# Shaping a Helical Minibinder to a Carrier Domain

The target is a carrier domain-containing protein from Actinomycetes, possibly represented here by a single domain.

Target sequence: MDRTIHAQVLDIVREALRLDDFDPAWDFFDLGADSLTVVRIVELVRDRCGADVWITDAFDAPDVDAFAELAATRGPAADGNSAPAPVDAP

Starting minibinder, 93 residues: SLEEKREKLIRELEKEIREVAKEAREMEEEKEKGEVDEEEIEEIIKVLNEEIRVLKEFLKALEKAGDPDNKKLIKLVKFFIKVLKDFINLLKN

The two are predicted to dock like this:
């Protein structure tokens, strides 16, 4: 099982917030992110990891670790995990 | 359906937020290089304040409707307003 996306996301967060280390059990705003930084993190995860994550995913994640785990399930090698799935027409 | 329209609007708003944040990043870089004059900054702030006003009106309408299915949309609109305010703060510093 290759989970380098999870580690990549944590590295992106560390870089964007200019932290030496951090507890991934904290959410982005508790770690000091402002709104522009959260958007930047989402964009970097999309660009560097190829993960299909959205700004609302960052909101809904209880902490950075949960967001990183979600991104790992939405990378190029892990299909079918987009939260919210496209809704089929009724 | 109403749910499909809501999800489309959420995706469109996220795209707009990403574009605004990209513009903020580009403007920060130009400002650091001294490539943006003060008159241009003032005009951008005016535009951002108008967008905030429009989004606050939209937020007010969403809250008045009281539809629990709009909870995610309401959060996103509030976040967009915060992004615009943070962009204004960036330009003023």
């Amino acid at each position: 099982m290759d989970r380098t996306i999870h580690a990549q996301v944590l590295d992106i967060v560390r870089e964007a917030l200019r932290l030496d280390d951090f507890d991934p059990a904290w959410d982005f705003f508790d770690l000091g992110a402002d709104s522009l930084t959260v958007v930047r993190i989402v964009e970097l995860v999309r660009d560097r990891c190829g993960a299909d994550v959205w700004i609302t995913d960052a909101f809904d994640a209880p902490d950075v670790d949960a967001f990183a785990e979600l991104a790992a399930t939405r990378g190029p090698a892990a299909d079918g995990n987009s939260a919210p799935a496209p809704v089929d027409a009724p | 359906s109403l749910e499909e329209k809501r999800e489309k609007l959420i995706r469109e708003l996220e795209k707009e937020i990403r574009e605004v944040a990209k513009e903020a990043r580009e403007m920060e870089e130009e400002k650091e290089k001294g490539e943006v004059d003060e008159e241009e900054i003032e005009e951008i702030i005016k535009v951002l304040n108008e967008e905030i006003r429009v989004l606050k009106e939209f937020l007010k309408a969403l809250e008045k409707a009281g539809d629990p299915d709009n909870k995610k949309l309401i959060k996103l609109v509030k976040f967009f307003i915060k992004v615009l305010k943070d962009f204004i703060n960036l330009l003023k510093n």

The site on the target is mostly helical. Leu36, Val38, Val39, Ile55, Phe59 and the loop residue Trp54 provide nonpolar surface, Ser35 and Thr56 offer hydrogen bonds, and Asp34, Arg40, Glu43, Arg46 and Asp60 supply charge. The binder meets it with helices 1 and 3.

All structures and binding changes here are computed, not measured. Every replacement is in the binder, and each mutant is built on and compared with the baseline, the best design so far.

## 1. Positions 14 and 76

Following replacement of glutamate 14 with tyrosine and leucine 76 with isoleucine, the binder is predicted to bind less tightly. On helix 1, Glu14 hydrogen-bonds to the backbone of target Ile55 and Thr56; tyrosine keeps a bond to Thr56 but loses those to the backbone. On helix 3, Ile76 largely gives up leucine's contact with target Thr56. Either loss could matter.

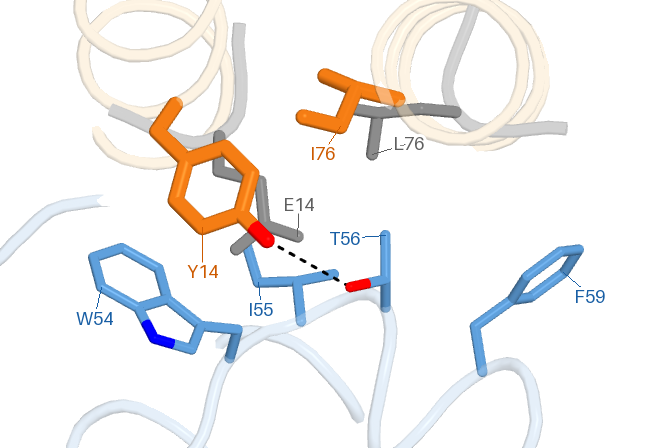
Glutamate 14 to tyrosine and leucine 76 to isoleucine, with old side chains gray, new ones orange, and target Trp54, Ile55, Thr56 and Phe59 blue. Dashes in these pictures mark polar contacts in a single prediction; the discussion ignores those that don't recur across predictions.

## 2. Positions 24, 72 and 90

Consider alanine 24 to arginine, lysine 72 to tryptophan and leucine 90 to phenylalanine. Together they badly hurt predicted binding. Arg24 still meets target Leu36, Trp72 lies against target Asp60 instead of Thr56, and Phe90 finds no lasting partner. Helix 3 also loses two polar links, from Lys75 to target Asp60 and from Asp86 to the backbone of target Ser35, perhaps because added bulk unsettles it.

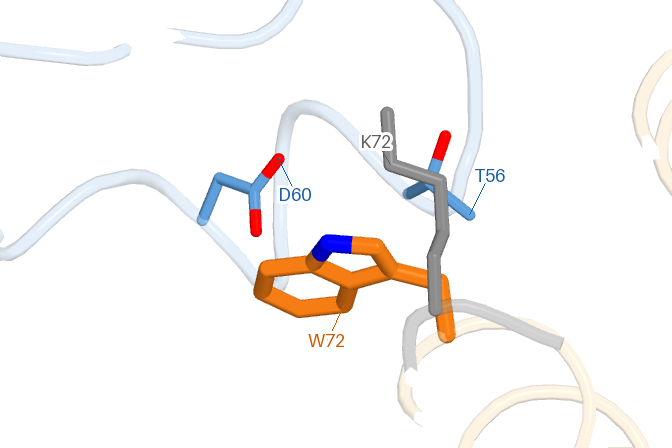
Lysine 72 to tryptophan, beside target Thr56 and Asp60.

## 3. Positions 17 and 28

Once isoleucine 17 to arginine and glutamate 28 to leucine are introduced, the modelled interaction weakens sharply. No reliable bound arrangement emerges. Binder Ile17 ordinarily rests against target Ile55 while position 28 has no stable contact, so a charge placed against nonpolar surface is the likelier cause.

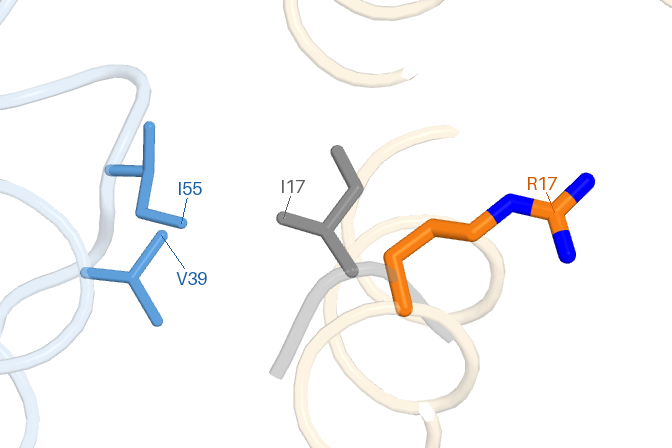
Isoleucine 17 to arginine, with target Val39 and Ile55.

## 4. Positions 4 and 24

Carrying glutamate 4 to aspartate and alanine 24 to threonine, the binder is impaired in predicted binding. Position 4 lies outside the interface, and Thr24 retains contact with target Leu36. Binder Lys72 takes over Lys75's salt bridge to target Asp60, while binder Asp86 again loses its bond to the target's Ser35 backbone, a possible source of the decline.

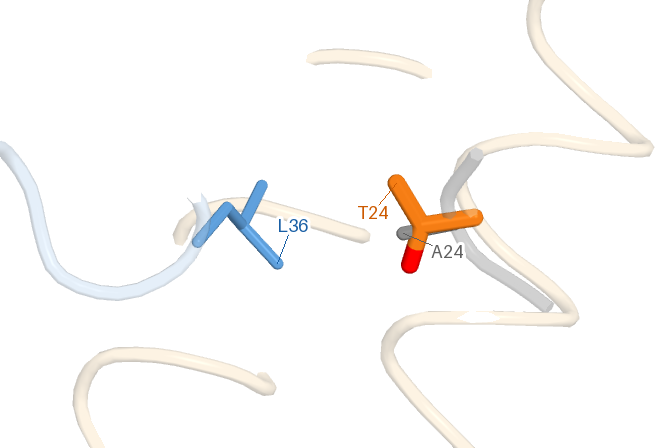
Alanine 24 to threonine, beside target Leu36.

## 5. Positions 75 and 82

According to the prediction, lysine 75 to glutamate and lysine 82 to asparagine make the binder about as good as before at holding the target. Position 75 loses its salt bridge to target Asp60, but binder Lys72 steps in. Target Ser35 loses most contact with position 82 and one bond to binder Asp86, yet gains packing from binder Val83. Neighbours on helix 3 appear to compensate.

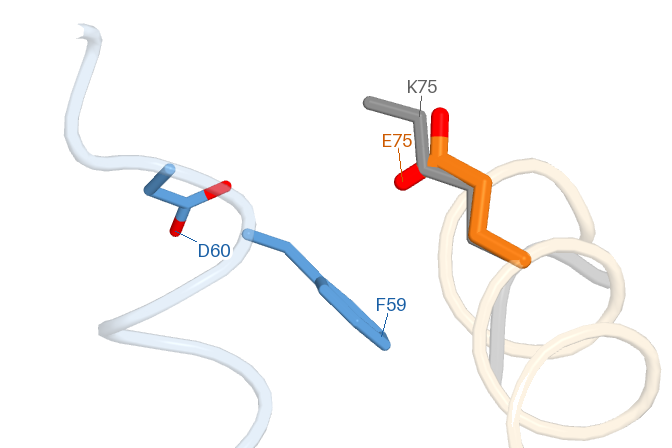
Lysine 75 to glutamate, near target Phe59 and Asp60.

## 6. Positions 11, 76 and 79

The set of arginine 11 to glutamine, leucine 76 to phenylalanine and phenylalanine 79 to aspartate underperforms the baseline in computed binding. Binder Phe79 spans target Ser35, Val38, Val39, Ile55 and Phe59; aspartate keeps only Phe59 and adds a hydrogen bond to Thr56. Binder Phe76 reaches target Trp54 as Gln11 withdraws from it. The lost nonpolar cover plausibly outweighs the gains.

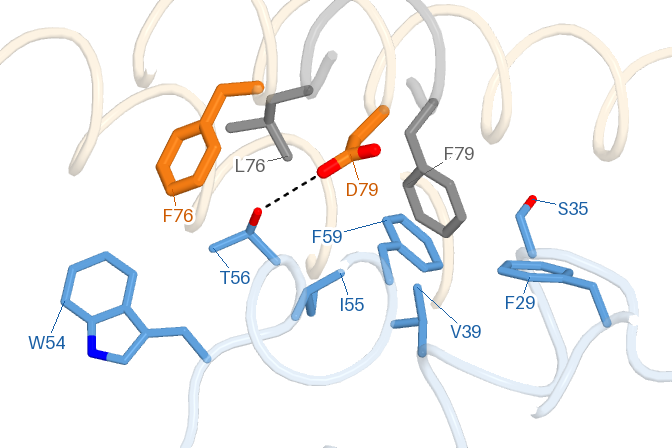
Phenylalanine 79 to aspartate and leucine 76 to phenylalanine, among target Ser35, Val39, Trp54, Ile55, Thr56 and Phe59.

## 7. Positions 18 and 87

Following arginine 18 to asparagine and phenylalanine 87 to glutamine, the binder is expected to bind less tightly. Asn18 removes a positive charge near target Arg46 but also the salt bridge to Glu43, and makes little contact in return. Position 87 only grazes target Leu36 in either form, though it may contribute indirectly.

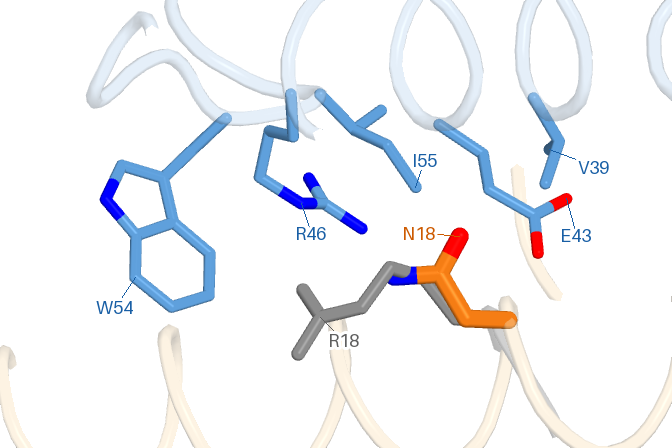
Arginine 18 to asparagine, with target Val39, Glu43, Arg46 and Ile55.

## 8. Positions 7 and 14

Take glutamate 7 to leucine with glutamate 14 to glycine. The pair hurts predicted binding. Position 7 stays out of the interface, while Gly14, lacking a side chain, surrenders the hydrogen bonds to target Ile55 and Thr56 and the packing against Trp54. Glycine may also loosen helix 1.

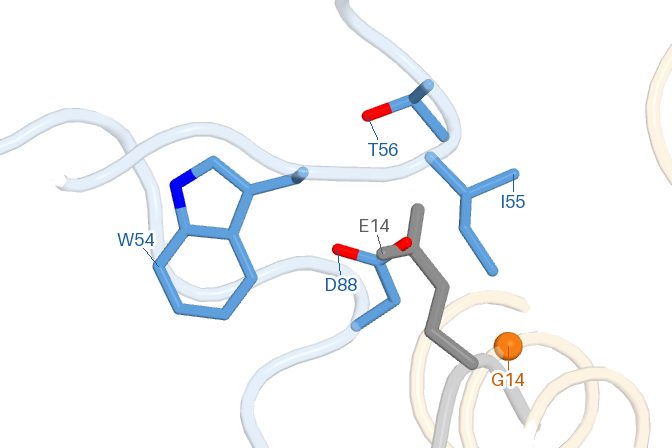
Glutamate 14 to glycine, beside target Trp54, Ile55 and Thr56.

## 9. Positions 11, 14 and 21

Once arginine 11 to lysine, glutamate 14 to proline and alanine 21 to valine are introduced, the computed interaction weakens greatly. The complex is too uncertain for contacts to be read. Proline removes the carboxylate and may distort helix 1, and valine could crowd target Val39.

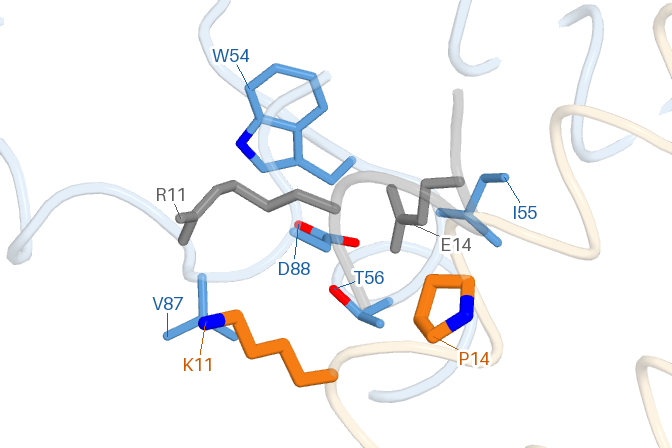
Glutamate 14 to proline and arginine 11 to lysine, with target Trp54, Ile55 and Thr56.

## 10. Positions 83 and 87

Carrying valine 83 to alanine and phenylalanine 87 to methionine, the binder falls below the baseline in predicted binding. Ala83 settles against target Ser35, and binder Met87 and Leu90 against target Leu36. However, binder Ala21 and Ala24 part from target Val39 and Leu36, and binder Asp86 loses its backbone partner. New packing on helix 3 seems to come at the expense of existing contacts.

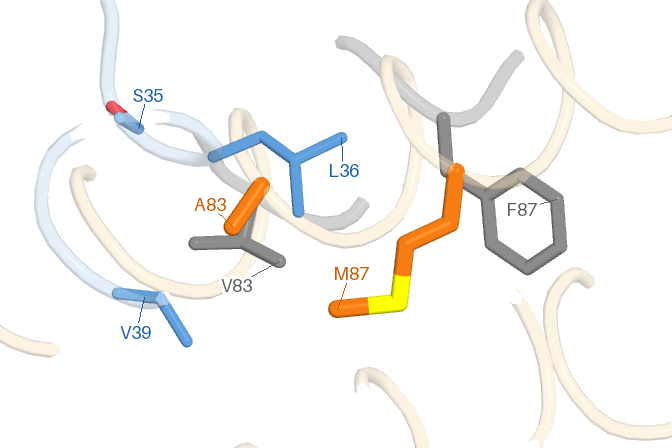
Valine 83 to alanine and phenylalanine 87 to methionine, near target Ser35, Leu36 and Val39.

## 11. Positions 4, 14 and 87

According to the prediction, glutamate 4 to alanine, glutamate 14 to threonine and phenylalanine 87 to leucine make the binder far worse at holding the target. Positions 4 and 87 still have little or no contact. Thr14 keeps the packing against target Trp54 and Ile55 but none of the hydrogen bonds, suggesting that packing alone is insufficient here.

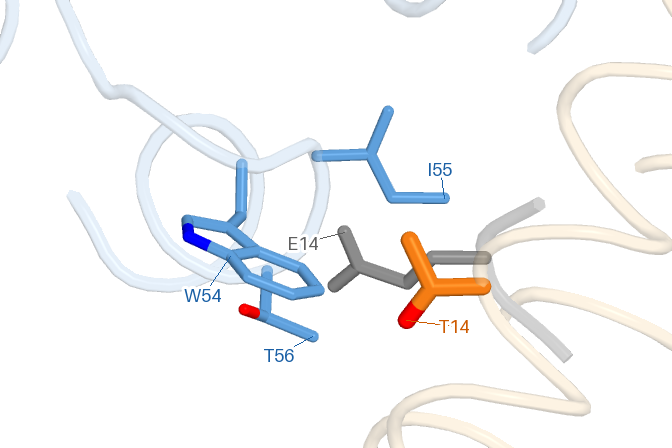
Glutamate 14 to threonine, beside target Trp54, Ile55 and Thr56.

## 12. Positions 48 and 72

The pairing of leucine 48 to serine with lysine 72 to glutamine roughly matches the baseline in modelled binding. Position 48, on helix 2, does not engage the target. Gln72 preserves contact with target Thr56 and hydrogen-bonds to Asp60, so a positive charge seems dispensable here.

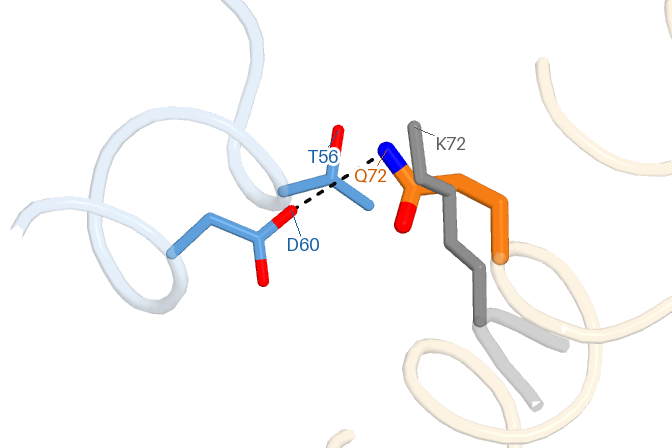
Lysine 72 to glutamine, with target Thr56 and Asp60.

## 13. Positions 14 and 17

Following glutamate 14 to alanine and isoleucine 17 to leucine, the binder is predicted to bind much less tightly. Ala14 keeps none of glutamate's contacts, and Leu17, branched differently from isoleucine, only brushes target Val39 and Ile55. Target Ile55 thus loses polar and nonpolar partners together, which may explain the large drop.

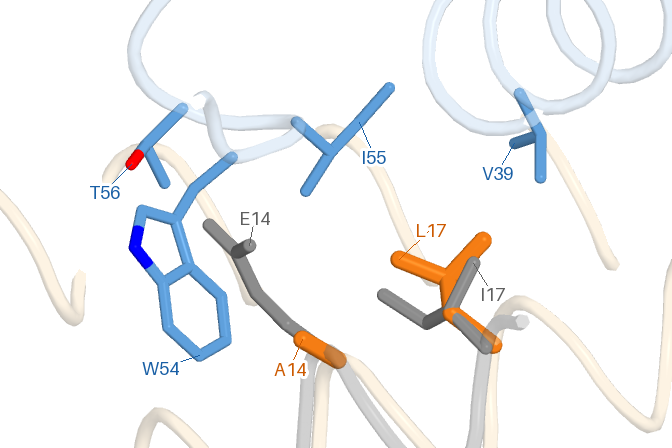
Glutamate 14 to alanine and isoleucine 17 to leucine, with target Val39, Trp54, Ile55 and Thr56.

## 14. Positions 7, 11 and 28

Consider glutamate 7 to threonine, arginine 11 to phenylalanine and glutamate 28 to leucine. They leave predicted binding essentially unchanged. Phe11 lies against target Trp54 as arginine does, and the other two make no lasting contact. Tolerance of Leu28 here adds to the suspicion on Arg17 in mutant 3.

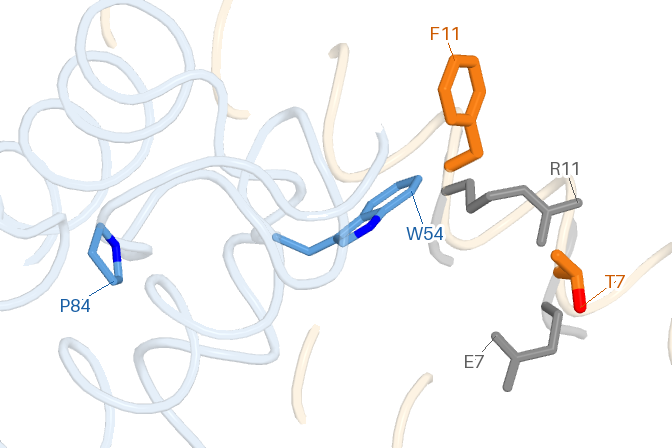
Arginine 11 to phenylalanine and glutamate 7 to threonine, with target Trp54 and Pro84.

## 15. Positions 14 and 18

Once glutamate 14 to aspartate and arginine 18 to valine are introduced, the predicted interaction strengthens. The shorter Asp14 gives up the bonds to target Thr56, but keeps its packing and the Ile55 backbone bond, and gains a salt bridge to target Arg46. Val18 forfeits the bridge to target Glu43 and, along with binder Ile17, now covers target Val39.

The replacements may cooperate, since target Arg46 exchanges a like charge for an opposite one, but neither is tested alone. Both pass into the new baseline.

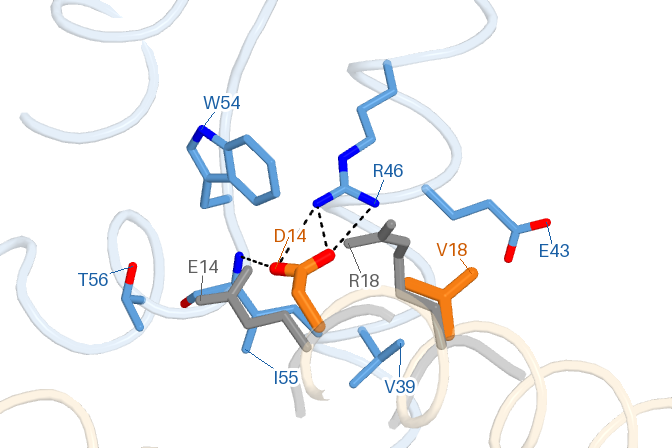
Glutamate 14 to aspartate and arginine 18 to valine, among target Val39, Glu43, Arg46, Trp54, Ile55 and Thr56.

## 16. Positions 72 and 82

Carrying lysine 72 to glutamine and lysine 82 to glutamine, the binder is about level with the new baseline in computed binding. Gln72 only skims target Thr56 and Asp60, Gln82 loosens from target Ser35, and binder Leu76 leaves target Phe59. These contacts apparently contribute little, and the baseline keeps its lysines.

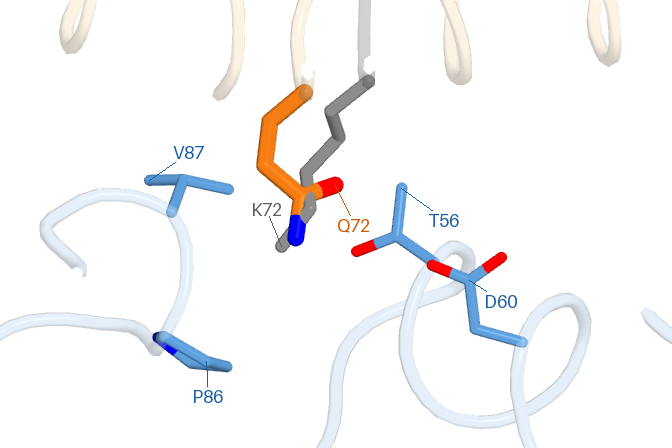
Lysine 72 to glutamine, near target Thr56 and Asp60.

## 17. Positions 11, 60 and 89

According to the prediction, arginine 11 to alanine, lysine 60 to alanine and asparagine 89 to lysine make the binder better at holding the target. Ala11 still touches target Trp54, while binder positions 60 (helix 2) and 89 (helix 3) remain outside the interface. The contacts do not explain the gain. All three replacements are retained.

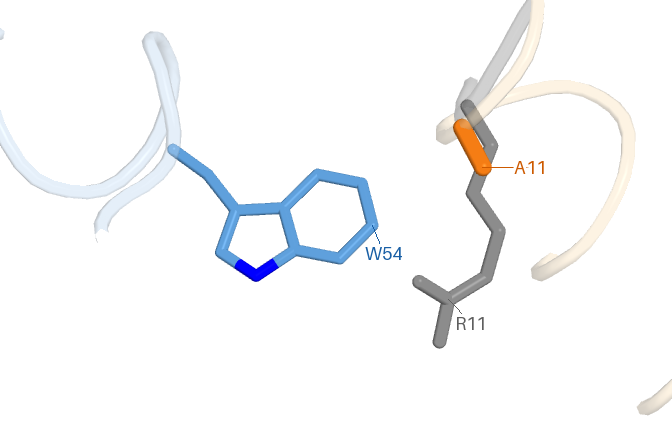
Arginine 11 to alanine, beside target Trp54.

## What the target asks of a binder

Mutant 17 is the best design, with predicted binding far better than at the start. It carries Ala11, Asp14, Val18, Ala60 and Lys89.

Final sequence: SLEEKREKLIAELDKEIVEVAKEAREMEEEKEKGEVDEEEIEEIIKVLNEEIRVLKEFLAALEKAGDPDNKKLIKLVKFFIKVLKDFIKLLKN

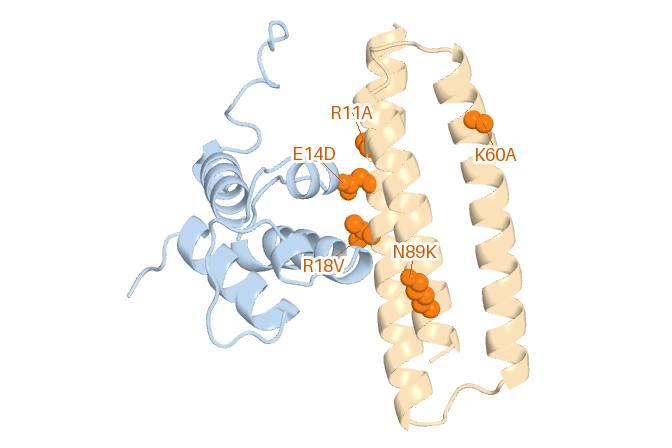
The final complex, with the target pale blue, the binder pale orange and side chains that differ from the start as orange spheres.

On helix 1, the predictions favor a carboxylate at position 14 that bonds to the backbone of target Ile55; every mutant without one fares worse, though always alongside other replacements. The best combination pairs aspartate there, reaching target Arg46, with valine at 18. Isoleucine at 17 and alanines at 21 and 24 suit target Ile55, Val39 and Leu36, and alanine suffices at 11. In the confidently modelled final interface, binder Lys22 and Arg25 supply the salt bridges to target Glu43.

On helix 3, the predictions favor keeping aromatic Phe79 across the nonpolar patch, Leu76 beside it, and Asp86 bonded to the backbone of target Ser35. Positions 72, 75 and 82 tolerate the polar replacements tried. The predictions argue against charge at 17 or 79, larger side chains at 24 and tryptophan at 72, although each warning rests on combined replacements.